# Shaping a nanobody against ClpS

A methionine at the start of a helix is the landmark of this site on ClpS, the bacterial ATP-dependent Clp protease adapter protein. All three binding loops (CDRs) of our starting nanobody touch it. Every structure and binding effect described here is computed, not measured.

Target sequence: MANDPREREDHEGDLATQKKRKVEKVRRYKVLLHNDNYTTMEFVVLVLVKFFHRTDTEATHIMLSVHHKGSGVAGVYTKDVAETKVTQVQSFARQHGMPLRLSAEPE

Starting nanobody: EVQLVESGGGLVQPGGSLTLSCAASGFTSSIDAMAWYRQAPGKKRELVAFILRSGITEYMDSVKGRFTISRDNAKNSVYLQMNSLRAEDTAVYYCAASSSLNRADSWGQGTLVTVSS

Folding the sequences together gives this model.
Amino acid sequence: MANDPREREDHEGDLATQKKRKVEKVRRYKVLLHNDNYTTMEFVVLVLVKFFHRTDTEATHIMLSVHHKGSGVAGVYTKDVAETKVTQVQSFARQHGMPLRLSAEPE
Amino acid sequence: EVQLVESGGGLVQPGGSLTLSCAASGFTSSIDAMAWYRQAPGKKRELVAFILRSGITEYMDSVKGRFTISRDNAKNSVYLQMNSLRAEDTAVYYCAASSSLNRADSWGQGTLVTVSS
Repeated sequence: MANDPREREDHEGDLATQKKRKVEKVRRYKVLLHNDNYTTMEFVVLVLVKFFHRTDTEATHIMLSVHHKGSGVAGVYTKDVAETKVTQVQSFARQHGMPLRLSAEPE
Repeated sequence: EVQLVESGGGLVQPGGSLTLSCAASGFTSSIDAMAWYRQAPGKKRELVAFILRSGITEYMDSVKGRFTISRDNAKNSVYLQMNSLRAEDTAVYYCAASSSLNRADSWGQGTLVTVSS
């Protein structure tokens, strides 16, 4: 019947889809900046102000986190916005000769 | 390829003031940022103050309002004005310069600051 464990596995797709939709509805994504040997600190501060609307102080703290810890959180957004930020900023970086890498990860 | 020479350390009484100086030479056009770090005996080296070529600055919380970092781009020099000094400010102070986000910093030799009665 409906409560048979084997039938439950067949309906796991519906439950997993509901859990997936529930997670996606409430889940936010961190946009991370990653260190590298060629991007300048000044450029990272510029990016954080221009694309992530950080104050100079916030941008400097995030940049220093990248320098000292290997990465820093530029902002937290919905999945689509976070992925758009990654693409935009990496494209801007390449136009300026910077290999800056970003990623979007669930919060 | 960047050499850093610090000066201005010494013995000072609590509440006193001191100015540290750091002159950069060599391939100075590569300098992105300059900073002061300090290391007290038995403690890890910690960032005290930081300055970008544009003049943007940042400070560790315990020195905000007491210390001022500044930069003279024409002289390739960075300064740390230390006011209202406390015993806990006693440390060797190091000048550092960075050329990029993850490249290893260039370091000066260090200058000792002792705050004692």

Numbering runs sequentially along each chain, with no antibody scheme. That methionine is target M41, flanked by a loop from N35 to T40 and a helix carrying D56 to H68. Each step makes one or two replacements in the current lead, the best nanobody so far.

## 1. D32L/L52A

Problem: Is the D32L/L52A variant predicted to be a poorer binder than the starting design?

Solution: Yes, far poorer. In CDR1, D32 hydrogen-bonds to the backbone of target M41 and E42, while L52 in CDR2 rests against target E42 and V45. The variant cannot be placed reliably. Aspartate can cap the start of a helix and leucine cannot, but shortening L52 may matter too.

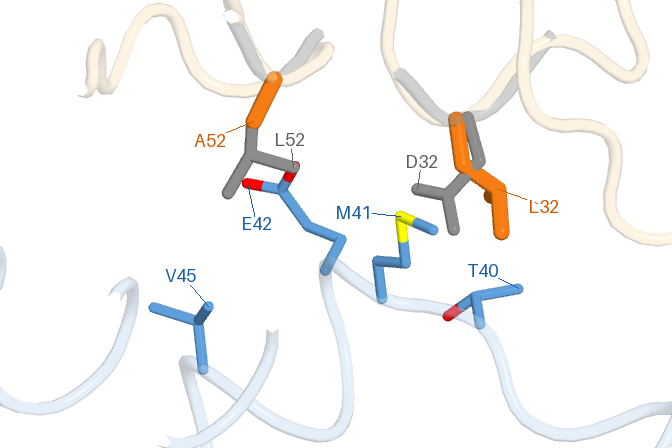
D32L/L52A laid onto the earlier pose, with old side chains gray, new ones orange and target T40, M41, E42 and V45 blue. Dashes in these pictures mark polar contacts in a single prediction; only those that persist from model to model count as bonds in the text.

## 2. S54N/S100D

Problem: Is predicted binding lower or higher after S54N/S100D?

Solution: Much lower. S54 in CDR2 hydrogen-bonds to target E42, and S100 in CDR3 to the backbone of target N37. No dependable complex emerges after the change. An added negative charge may be unwelcome near target D36, though neither replacement is tested alone.

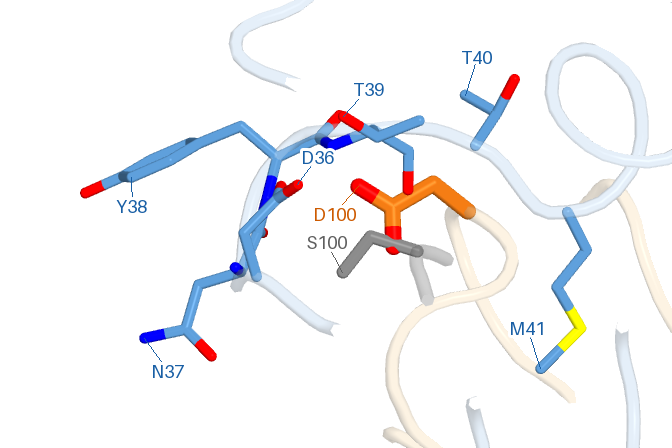
S100D laid onto the earlier pose, beside target residues D36 through M41.

## 3. F50G/S100R

Problem: May I ask whether F50G/S100R is bad news for modelled binding?

Solution: Yes, very bad news. F50 in CDR2 covers a largely hydrophobic patch of target M41, T60, M63 and L64, which glycine would probably leave bare. With no trustworthy pose, the part played by arginine in CDR3 is unclear.

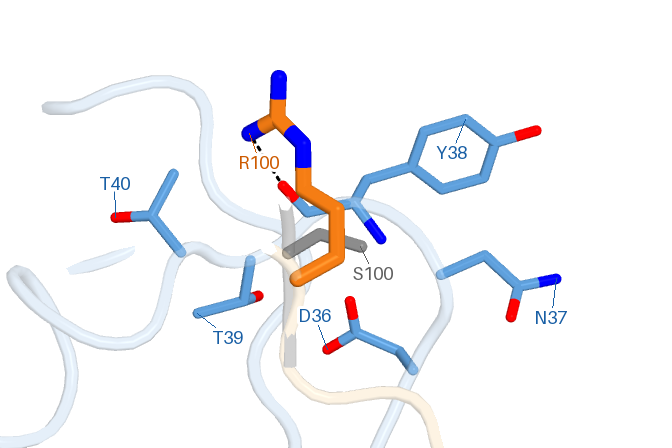
S100R beside target residues D36 through T40.

## 4. N102K/R103E

Problem: Is N102K/R103E expected to make a poorer binder than the current lead?

Solution: No, a better one, and both CDR3 replacements carry forward. K102 gives up asparagine's hydrogen bonds to target N35 and N37, but lies along that loop and keeps the backbone bond to target D36. Binder residue 103 only grazes target N37 and H67 in either form. These contacts offer no clear explanation for the gain.

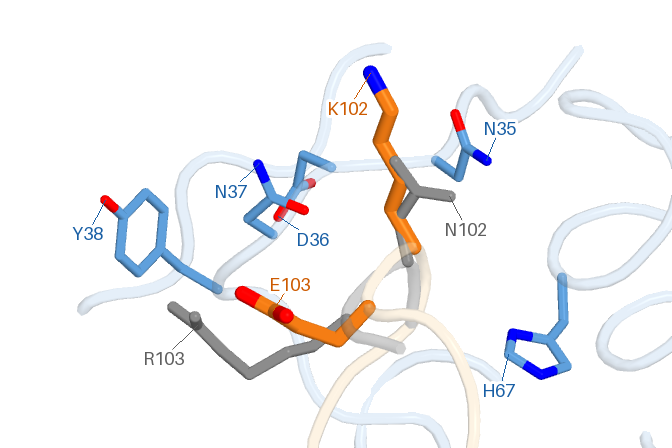
N102K/R103E with target N35, D36, N37, Y38 and H67.

## 5. E58G

Problem: Does computed binding fall or rise after E58G?

Solution: It falls. E58 in CDR2 lies against target T57, T60 and H61 and hydrogen-bonds to that histidine, whereas glycine just brushes T60. Binder F50 also loses contact with target M41, and binder L101 with target M63. The glutamate seems to help seat the nanobody against the helix.

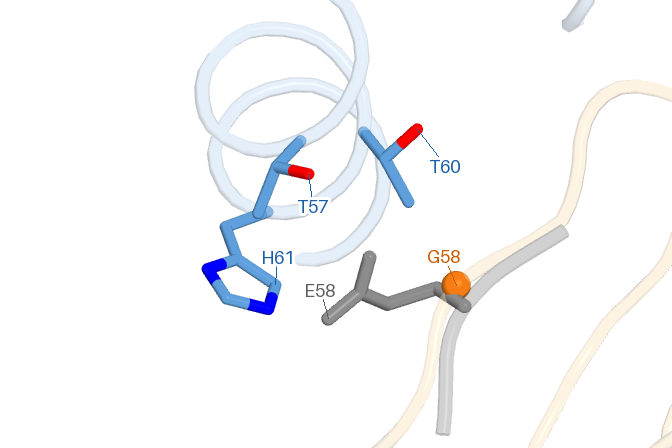
E58G with target T57, T60 and H61.

## 6. S98F/S100R

Problem: Might S98F/S100R be bad news for predicted binding?

Solution: No, it's good news, and this CDR3 pair joins the current lead. S98 touches only target M41, while F98 reaches target H67 as well. R100 trades serine's hydrogen bond to the target's N37 backbone for one to the Y38 backbone, and extends to T40. Either larger side chain could help by covering more surface. Since arginine is tolerated here, F50G becomes the likelier culprit in step 3.

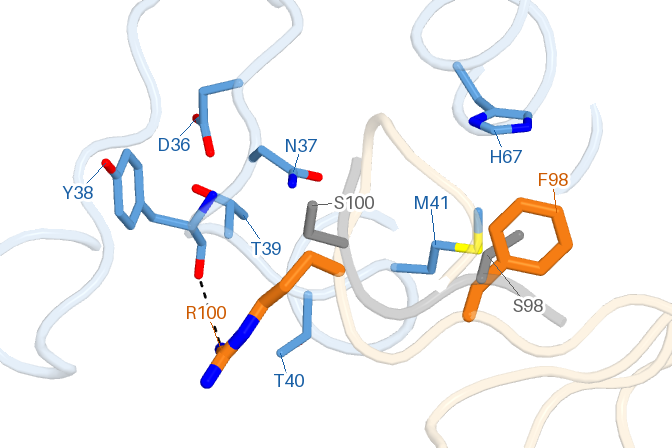
S98F/S100R with target D36 through M41 and H67.

## 7. F98Y/L101Y

Problem: Is the F98Y/L101Y variant modelled as a poorer binder than the current lead?

Solution: Yes, much poorer. L101 in CDR3 nestles among target N35, M41, V44, M63 and V66, its backbone bonded to target T39 and H67. Y101 loses all of this and merely skims target N37, although Y98 adds a contact with target H68. Tyrosine's hydroxyl may be hard to bury in the mostly hydrophobic pocket that leucine occupies.

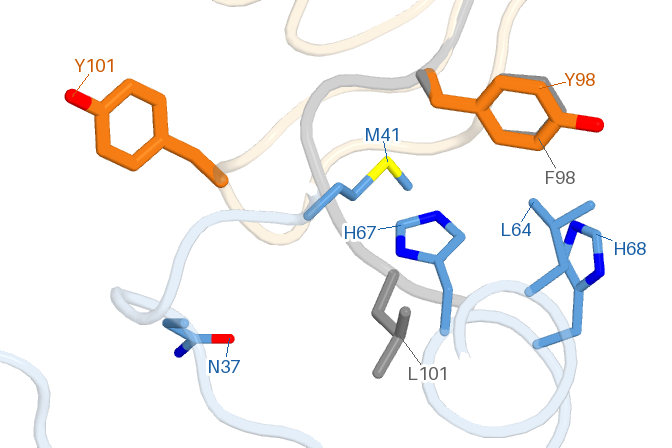
F98Y/L101Y, with the old binder laid onto the new pose, near target N37, M41, L64, H67 and H68.

## 8. L101W

Problem: Is expected binding lower or higher after L101W?

Solution: Higher, and W101 carries forward. Tryptophan keeps leucine's contacts and backbone bonds, and also presses against target H34, T39, H67 and L100. Its ring NH donates a hydrogen bond to the backbone of target M63. The pocket apparently has room for a large ring with a suitably placed donor, so bulk alone is unlikely to explain step 7.

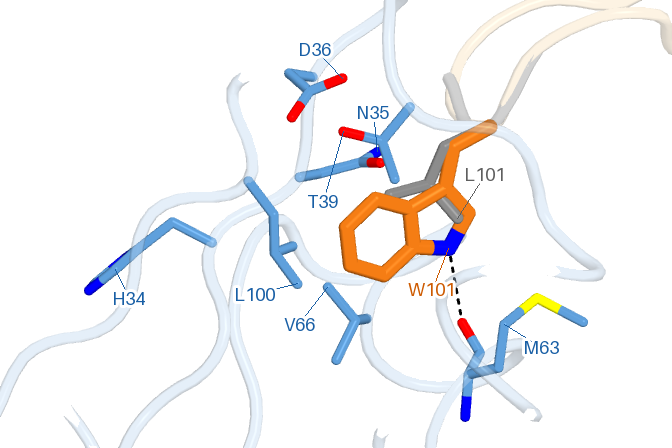
L101W among target H34, N35, D36, T39, M63, V66 and L100.

## 9. I56Y/K102N

Problem: May I ask if I56Y/K102N is bad news for computed binding?

Solution: Yes, very bad news. I56 in CDR2 touches target D56 and T60, while tyrosine meets V45 and D56 in a shifted pose. N102 holds only a hydrogen bond to target N37, without lysine's backbone pairing to target D36, and binder D32 lets go of target E42. Either replacement could drive the shift.

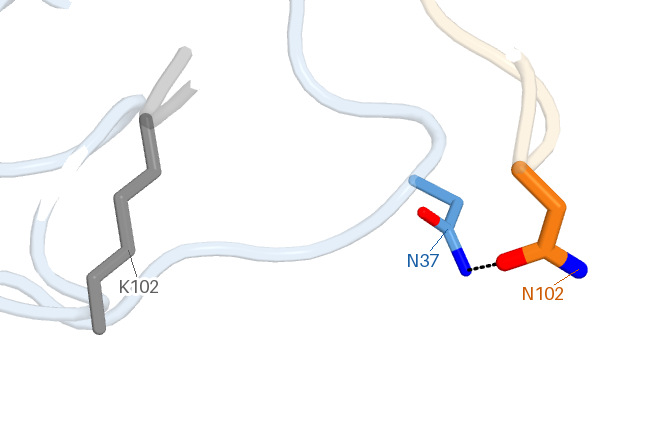
K102N near target N37, with the old binder laid onto the new pose.

## 10. D32L/W101K

Problem: Is D32L/W101K predicted to give a poorer binder than the current lead?

Solution: Yes, far poorer. No convincing bound arrangement is found. Leucine cannot reproduce D32's bonds to the backbone of target M41 and E42, and lysine would bring a charge among target V44, M63 and V66. Both are plausible costs.

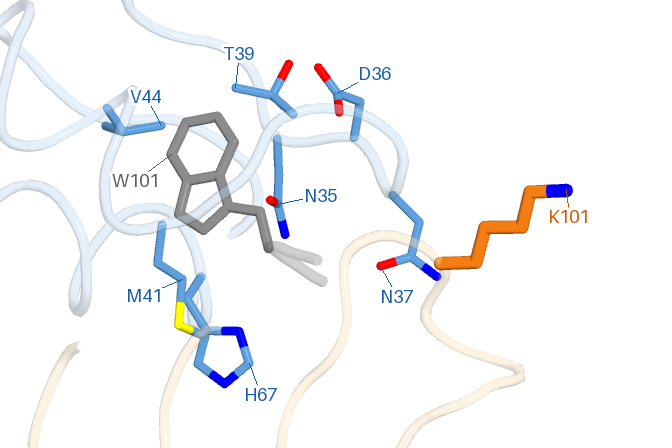
W101K laid onto the earlier pose, among target N35, D36, N37, T39, M41, V44 and H67.

## 11. K102N

Problem: Is modelled binding lower or higher after K102N alone?

Solution: Lower. Asparagine keeps the backbone bonds to target D36, N37 and H67 and even adds a hydrogen bond to target N35, so the contacts do not explain the drop. The result does suggest that lysine contributes to the gain in step 4, and that I56Y deepens the loss in step 9.

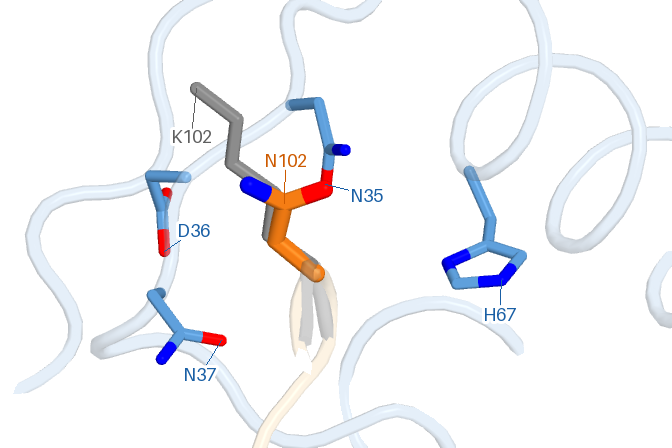
K102N with target N35, D36, N37 and H67.

## 12. F98S/W101Y

Problem: Would F98S/W101Y be bad news for predicted binding?

Solution: Yes, very much so. The variant has no reliable placement. It removes both the F98 ring that spans target M41 and H67 and the tryptophan that fills the pocket. Tyrosine at binder position 101 again accompanies a large loss, though again with a partner replacement.

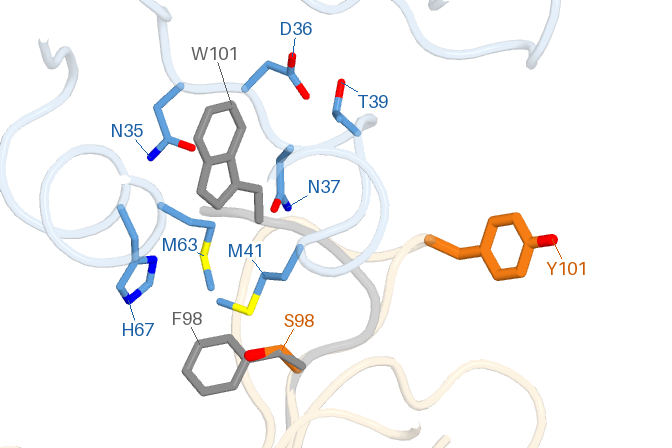
F98S/W101Y laid onto the earlier pose, near target N35, D36, N37, T39, M41, M63 and H67.

## 13. S99Q

Problem: Is the S99Q variant expected to be a poorer binder than the current lead?

Solution: Yes, a poorer binder. This CDR3 position hardly reaches target T40 as either serine or glutamine. Elsewhere, binder D32 swaps its packing from target E42 to T40, and the backbones of binder R53 and S54 lose their bonds to E42. The longer side chain may act indirectly, by nudging neighbouring loops.

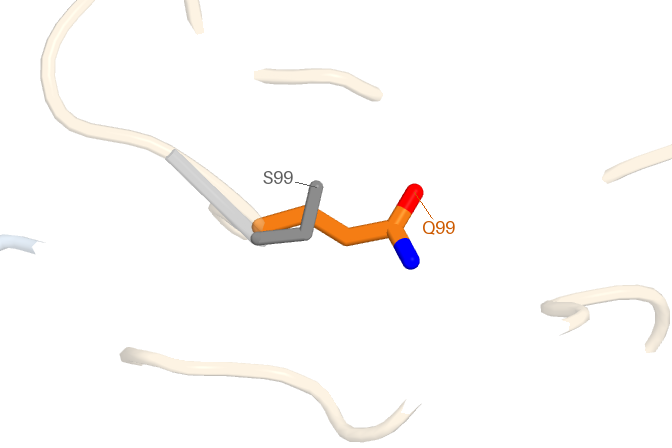
S99Q, with no target residue close enough to be drawn.

## 14. L52R/K102T

Problem: Does computed binding go down or up after L52R/K102T?

Solution: Sharply down. L52 leans on target E42, whereas R52 reaches target M41, T60 and M63 and forms a salt bridge with D56. Meanwhile T102 loses lysine's contact with target N37, and binder D32 loses its bonds to the backbone of target M41 and E42. The new salt bridge apparently cannot repay those losses.

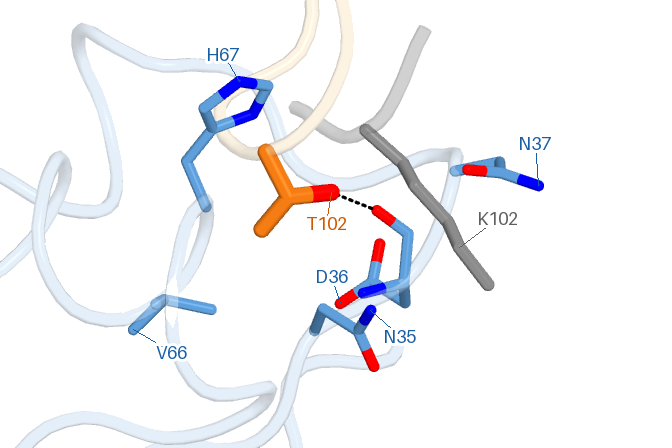
K102T with target N35, D36, N37, V66 and H67.

## 15. W101L/E103R

Problem: May I ask whether W101L/E103R is bad news for modelled binding?

Solution: Yes, very bad news. Both positions return to their starting residues. Leucine stays in the pocket but no longer reaches target H34 and L100 or bonds to the M63 backbone, a cost consistent with step 8. R103 lacks the backbone bond that E103 now makes to target N37, which may add to the damage.

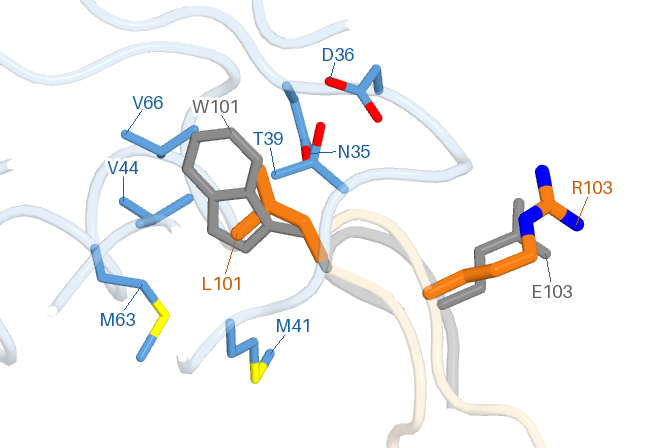
W101L/E103R with target N35, D36, T39, M41, V44, M63 and V66.

## 16. D32Q/E103V

Problem: Is the D32Q/E103V variant predicted to bind more poorly than the current lead?

Solution: Yes, far more poorly. Q32 keeps the hydrogen bond to the target backbone at E42 but drops the one at M41, and binder R53, S54 and R100 lose hydrogen bonds too. V103 preserves the backbone bond to target N37. Glutamine may cap the helix less well, though losing the charge at binder position 103 could also count.

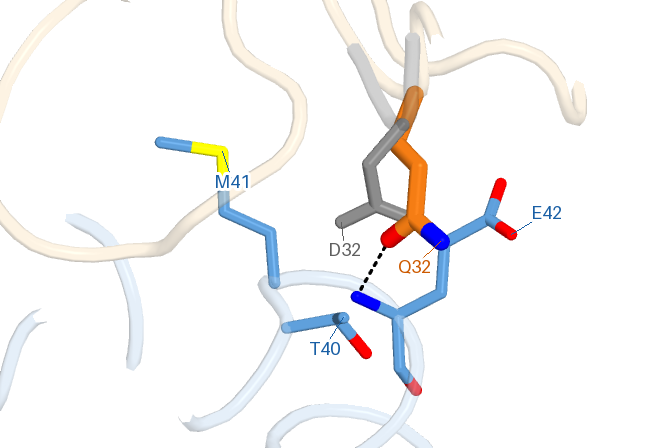
D32Q with target T40, M41 and E42.

## 17. K102T

Problem: Is expected binding lower or higher after K102T alone?

Solution: Much lower. Threonine hydrogen-bonds to target N37 but loses lysine's contact with target N35 and its backbone pairing with D36. Binder F98 also parts from target H67, and binder E103 loses its bond to target N37. A side chain branched so near the backbone may distort CDR3, which could also account for much of step 14.

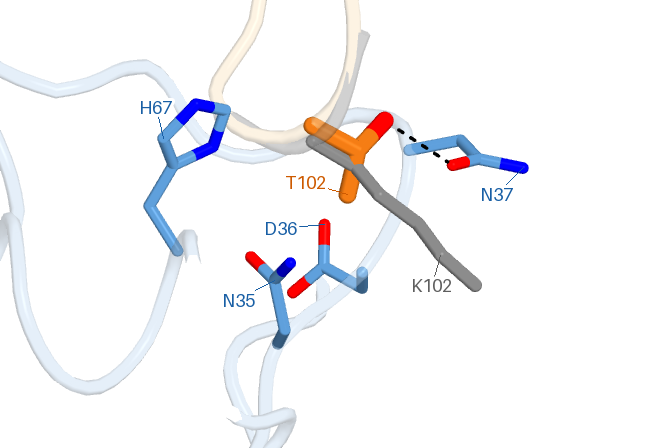
K102T with target N35, D36, N37 and H67.

## What ClpS wants from a binder

The best design is the one from step 8, carrying S98F/S100R/L101W/N102K/R103E. It is predicted to bind far better than the start, and its interface is modelled with confidence.

Final nanobody: EVQLVESGGGLVQPGGSLTLSCAASGFTSSIDAMAWYRQAPGKKRELVAFILRSGITEYMDSVKGRFTISRDNAKNSVYLQMNSLRAEDTAVYYCAAFSRWKEADSWGQGTLVTVSS

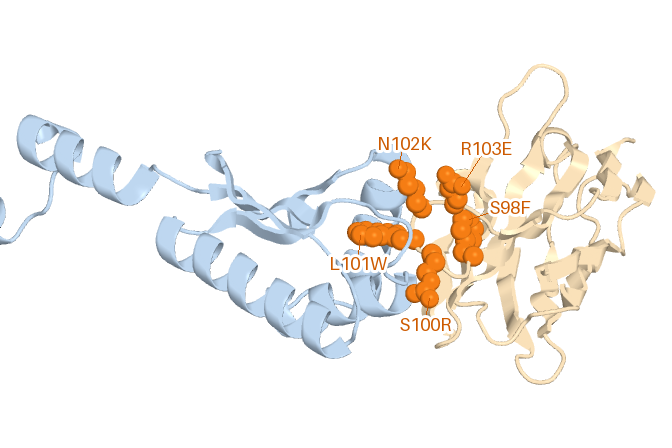
The whole final complex, with ClpS pale blue, the nanobody pale orange and side chains that differ from the start as orange spheres.

The predictions favor an interface centred on CDR3. At binder position 101 they prefer tryptophan, which fills the pocket around target M41, V44, M63 and V66 and bonds to its backbone. At binder position 102 they prefer lysine to asparagine or threonine, with its backbone paired to target D36. Aromatic F98 and long R100 help as a pair, while the separate value of E103 remains unknown.

Around that core, the predictions favor keeping the binder's E58 against target H61 and a small serine at position 99. Paired replacements also point, less directly, to a short helix-capping aspartate at binder position 32 and an aromatic ring at 50.

They argue against tyrosine or a charged side chain in the pocket, glycine in place of CDR2's contact residues, and new contacts that come at the expense of hydrogen bonds to the target's backbone.